Researcher: The target is a C-type lectin domain-containing protein from Characoidei: PNRKLPLLRAPQQEGWIYFSSSIYYVSTEKKNWTESRDDCRERGSVLLIINSREEQNFINMWRKYQEVWIGLGDSETEGVWKWVDGSELITGFWRAGEPNSKGDEDCVINEWNWADYPCNSQFNWICEKRIMTI

The starting design is a 72-residue minibinder: MSSGPVTKIILVFPERDEDGRPYYRVVLALARARRDEDGEAYELQPLEEVRVPASDPERLARVLREFEREAQ

In silico complex, binder last:
Amino acid sequence: PNRKLPLLRAPQQEGWIYFSSSIYYVSTEKKNWTESRDDCRERGSVLLIINSREEQNFINMWRKYQEVWIGLGDSETEGVWKWVDGSELITGFWRAGEPNSKGDEDCVINEWNWADYPCNSQFNWICEKRIMTI
Amino acid sequence: MSSGPVTKIILVFPERDEDGRPYYRVVLALARARRDEDGEAYELQPLEEVRVPASDPERLARVLREFEREAQ
């Protein structure tokens, strides 16, 4: 039968993809880091927090060629990377040679691992919402 | 053009019914990665769909766990 299957490029009707107790939304627009964080909060979610190799692998495979903000920055204390939930970064999944910026208020993108950029740069972003509390 | 690997994915759509009541439409689908002139995308074949009222998060969690097992 000649039946056309739907394609998923970005969520239509704001669909989210489920992985390991969380659902994830990728934006169709680009915004700076703060605006991206606030958009996630308005959706009842947070700008992406990556806390395992499995999660990093999932994000890389899902969005392997798209630069996306994640919820990590050093704007409160230079050189101290903090997630949007206030926790400090322990182990990062940086690209070779990253982080490489020395300015205040750097923020982090994923594009096959992490790189830092000025927080006023504009990128797509990923929101995360935890579905299960157990 | 369907030579790529096939995997199962789970999608969640927060929606509202005709009365304005919120629910989640949860879809288990086969996905095949495709590359075309617009970039990367997934060709989806839905396998199973469940609607869950947004007022019932425990049921949402159970549906997601069940689909996760089926996707293994």

Where do they meet?

Modeller: The binder's first strand pairs with target W16 to Y18, its third strand follows the target loop from L5 to R9, and its helix covers target Y18, I131 and M132. Every structure and outcome here is computed, with no experiment behind it. Each step is compared with the template, the best design so far.

Researcher: Does R34→F show enhanced affinity over the template?

Modeller: No, predicted affinity is comparable. On the second strand, phenylalanine rests against target L7 as arginine does, so that contact seems not to need a charge.

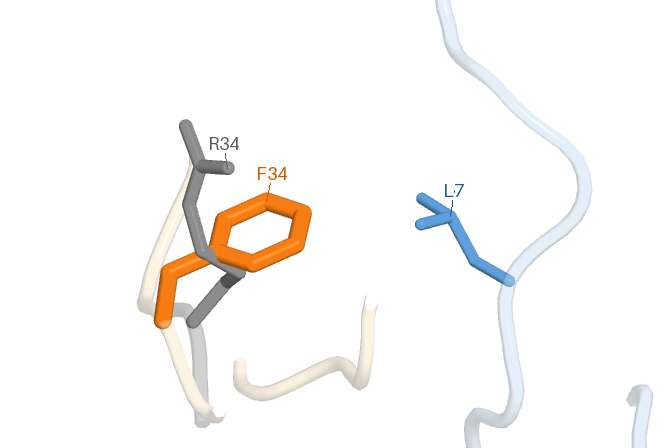
R34→F beside target L7, with the old side chain gray, the new one orange and target residues blue. These views use one predicted model apiece and draw its polar contacts as dashes; the discussion ignores those that don't recur across predictions.

Researcher: Would I regret ordering I10→F/G39→Y?

Modeller: Probably; predicted binding gets far worse. Binder I10 lies against target Y18 and pairs with its backbone, while loop residue G39 grazes target R9. With both enlarged, the binder finds no reliable placement, so the cause is unclear.

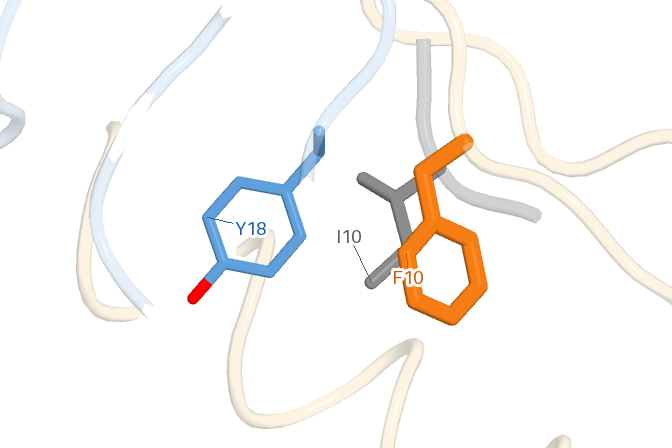
I10→F beside target Y18.

Researcher: Is R34→E/D38→S/L64→A stronger or weaker?

Modeller: Neither, it is predicted about on par. Binder E34 leaves target L7, and S38 gives up a faint touch on target R9. In the helix, alanine keeps target Y18 but loses I131. The binder repositions, and the contacts don't explain why these losses are tolerated.

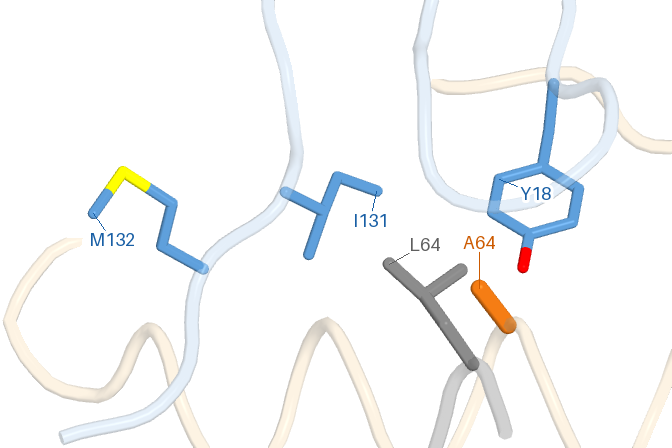
L64→A with target Y18, I131 and M132.

Researcher: After F13→Y/Y42→W, does binding go down?

Modeller: No, predicted binding goes up, and this becomes the template. Either ring at binder position 13 meets target G15. On the third strand, tryptophan keeps the backbone pairing with target L8, moves tyrosine's hydrogen bond from the backbone of target M61 to that of W62, and nestles against both. Its broader ring may help, though neither swap is tested alone.

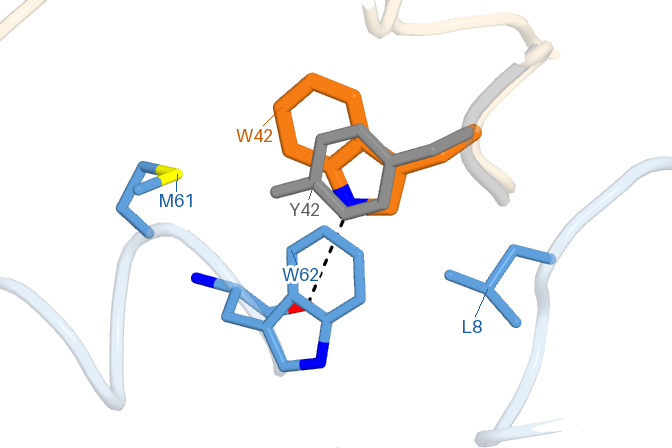
Y42→W with target L8, M61 and W62.

Researcher: Is V12→I/W42→V/Q45→V an upgrade?

Modeller: No, a large predicted downgrade. Binder positions 12 and 42 keep their backbone pairing, but I12 loses target I23, V42 loses target M61 and W62, and V45 loses target L5. Strand pairing alone appears insufficient.

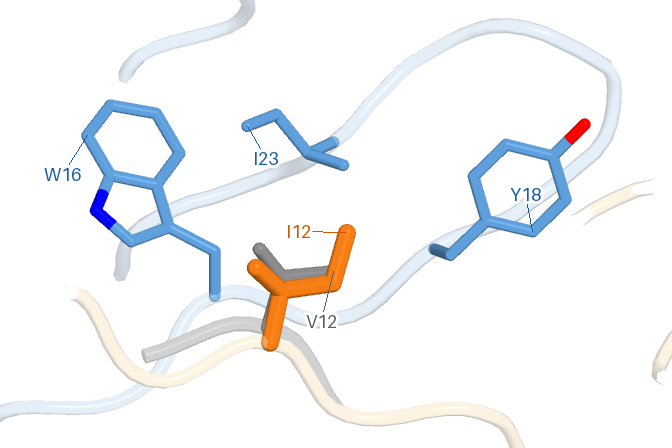
V12→I with target W16, Y18 and I23.

Researcher: Does P14→E enhance affinity?

Modeller: Yes, predicted affinity is enhanced, and the swap is kept. Proline, on the binder's first strand, only leans on target W16. Glutamate hydrogen-bonds to it and forms a salt bridge with target K129, so pairing opposite charges plausibly contributes.

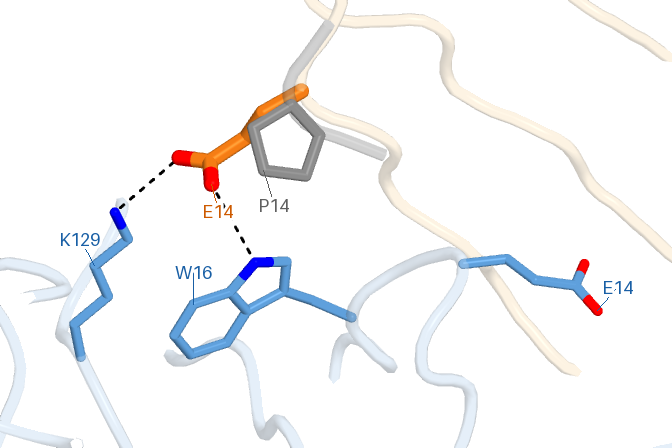
P14→E with target E14, W16 and K129.

Researcher: Would I regret I10→V/L60→I?

Modeller: Probably; predicted binding gets worse. The shorter V10 still holds target Y18, but I60, in the helix, loses target I131. The binder resettles, breaking hydrogen bonds from its E14 to target W16 and its W42 to target L8. Either swap could be responsible.

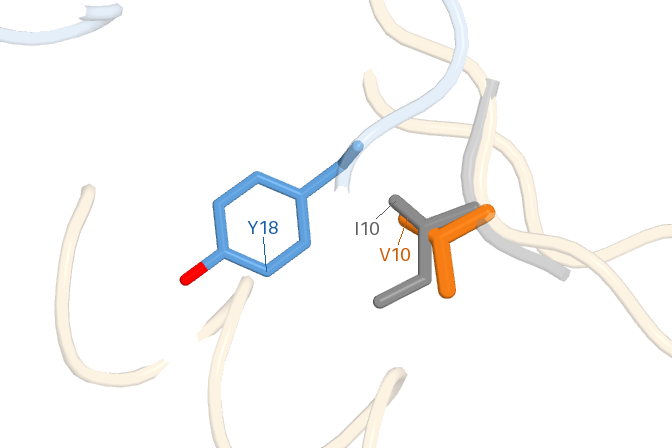
I10→V beside target Y18.

Researcher: Is V6→P/D38→E/L44→Q stronger or weaker?

Modeller: Neither, the prediction is about level. Binder position 6 stays clear of the target. E38 reaches target R9 for a salt bridge, while polar Q44, on the third strand, gives up target L5 and L8. Gain and loss may cancel.

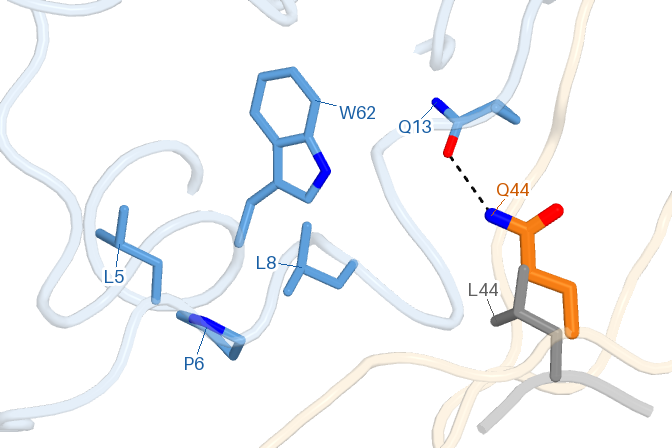
L44→Q with target L5, P6, L8 and W62.

Researcher: Does binding drop with E43→Q/L44→I/L60→I?

Modeller: No, it is predicted to rise, and all three join the template. Binder Q43 keeps target L7 and adds L5, including a hydrogen bond to its backbone. I44 trades target L5 for P11 while keeping L8, and I60 this time retains target I131. The first strand also gains target P11 and Q12. A closer fit along this largely nonpolar loop may explain the combined gain.

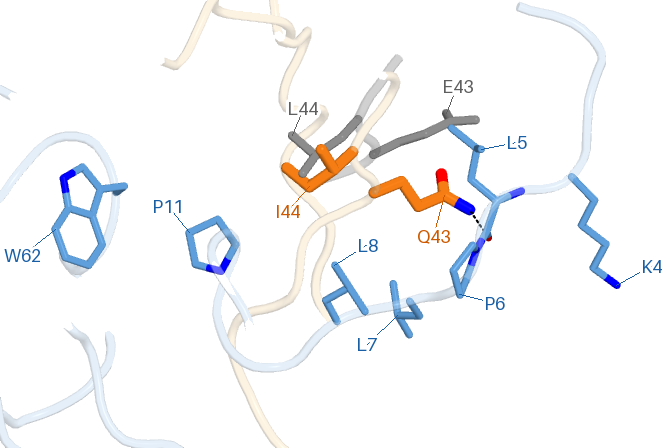
L44→I/E43→Q with target L5, L7, L8 and P11.

Researcher: Is R35→F/D36→F/L64→Y an upgrade?

Modeller: No, a steep downgrade in the prediction. Binder position 35 loses target Y65, loop position 36 loses its salt bridge with target R9, and Y64 keeps target Y18 but loses I131 and M132. The binder moves, perhaps because three rings fit poorly.

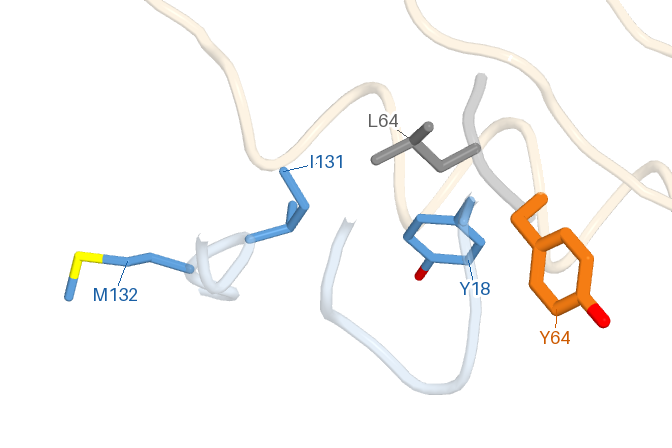
L64→Y with target Y18, I131 and M132.

Researcher: Does E14→L improve affinity?

Modeller: No, predicted affinity is greatly diminished. Leucine can replace neither the hydrogen bond to target W16 nor the salt bridge with target K129, and makes no lasting contact. This lone swap supports the value of glutamate's carboxylate.

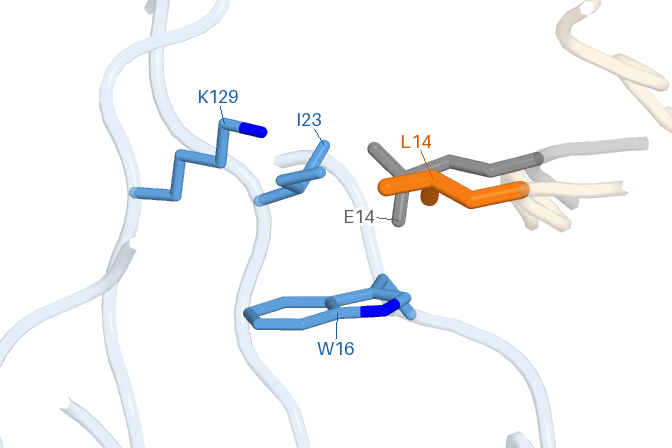
E14→L with target W16, I23 and K129.

Researcher: Is E14→D/D36→Y/I44→M an order I'd regret?

Modeller: Probably; modelled binding is much worse. The shorter D14 still reaches target K129 but misses W16. Binder Y36 exchanges the salt bridge with target R9 for contact with L7, and M44 only brushes target L8 and P11. The blame can't be divided.

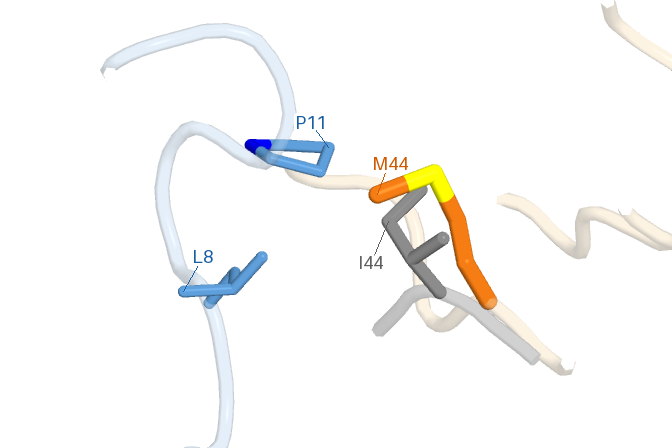
I44→M with target L8 and P11.

Researcher: Is I44→G stronger or weaker?

Modeller: Much weaker, as predicted. Glycine gains a backbone hydrogen bond with target P6 but has no side chain to cover target L8 and P11. The binder shifts, and its first strand loses target P11 and Q12. Isoleucine's bulk probably helps seat this loop.

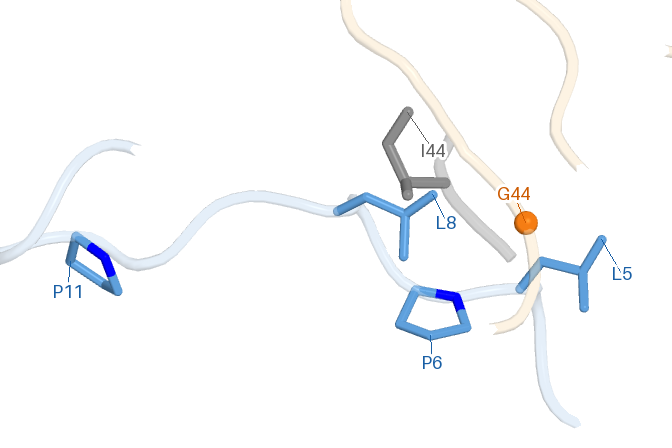
I44→G with target L5, P6, L8 and P11.

Researcher: Does binding fall after D36→E?

Modeller: Yes, predicted binding falls sharply. The charge is unchanged, yet the salt bridge with target R9 disappears and the binder moves, its R34 losing target L7. Aspartate's shorter geometry seems to matter in this binder loop.

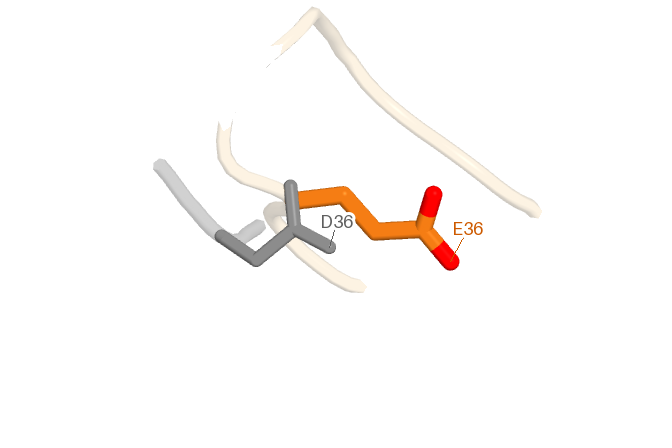
D36→E, with the old binder laid onto the new pose and no target residue close enough to draw.

Researcher: Is I10→L an upgrade?

Modeller: No, a predicted downgrade. Leucine keeps both side-chain and backbone contact with target Y18, but binder E68 loses its hydrogen bond to that tyrosine. Isoleucine's particular shape may position Y18 better.

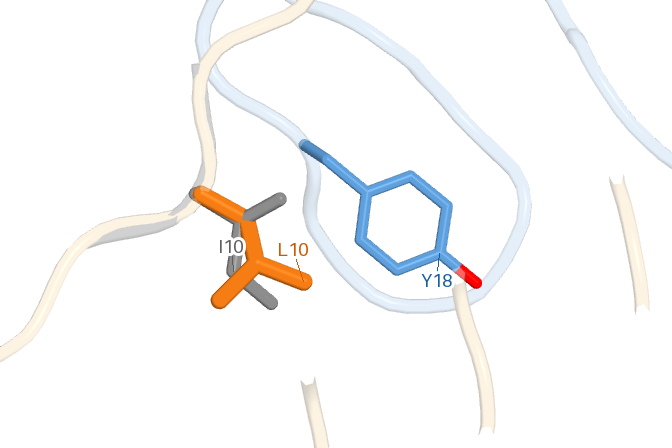
I10→L beside target Y18.

Researcher: Does E14→D/A61→P/E68→Q show enhanced affinity?

Modeller: No, computed affinity is far lower. Binder D14 now holds neither target W16 nor K129. P61 moves from target M132 to T133, and proline may strain the helix. Q68 keeps the hydrogen bond to target Y18 but no longer lies against it. Any of these could contribute.

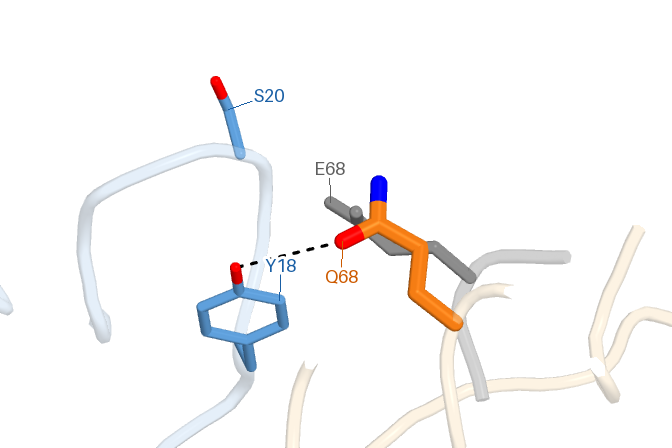
E68→Q with target Y18 and S20.

Researcher: Would I regret R35→Q/D38→S/A61→L?

Modeller: Probably; expected binding is far poorer. Binder Q35 scarcely reaches target Y65, S38 leaves target R9, and the larger L61 meets target I134 instead of M132. Binder E14 also loses target W16. D38→S appeared earlier in a neutral step, which tentatively points to the other swaps.

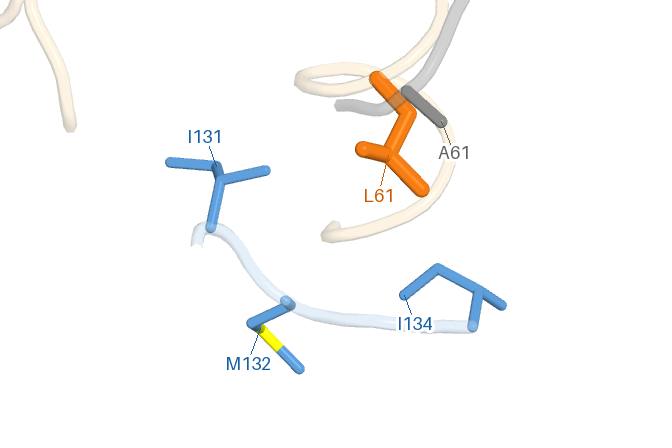
A61→L with target I131, M132 and I134.

Researcher: Is I9→L/E68→D stronger or weaker?

Modeller: Weaker in the prediction. On the first strand, L9 trades target P11 and I17 for W62. In the helix, D68 loses the hydrogen bond to target Y18, probably for lack of reach. Their effects aren't separated.

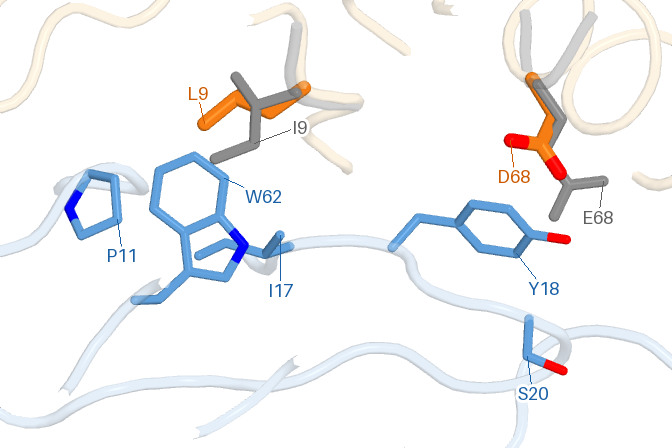
I9→L/E68→D with target P11, I17, Y18 and W62.

Researcher: Which design is best overall?

Modeller: The one carrying F13→Y/P14→E/Y42→W/E43→Q/L44→I/L60→I, predicted to bind far better than the start, with a confidently modelled interface.

Its sequence is: MSSGPVTKIILVYEERDEDGRPYYRVVLALARARRDEDGEAWQIQPLEEVRVPASDPERIARVLREFEREAQ

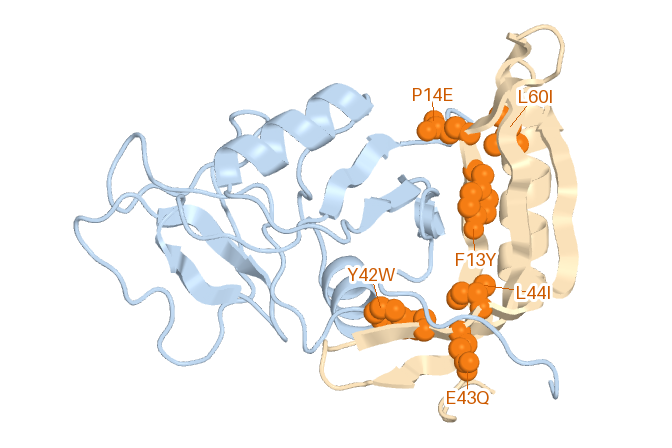
The final complex, with the target pale blue, the binder pale orange and side chains that differ from the start as orange spheres.

Researcher: What does this target want from a binder?

Modeller: The predictions favor strand pairing with target W16, Y18 and L8, backed by closely fitting side chains. Single swaps give the clearest support to binder E14 for target W16 and K129, D36 for target R9, I10 against target Y18, and nonpolar bulk at I44 over target L8 and P11.

Combined swaps suggest a broad ring at binder position 42 beside target W62, Q43 along target L5 and L7, and keeping I9, V12 and R35. In the helix, they favor nonpolar I60, A61 and L64 against target I131 and M132, with E68 reaching target Y18. Binder positions 34 and 38 look more tolerant.

The predictions disfavor removing the acid at binder position 14, stripping the side chain from 44, and adding several bulky rings at once. Even near matches such as D36→E and I10→L lower predicted binding, so length and shape appear to matter alongside charge and hydrophobicity.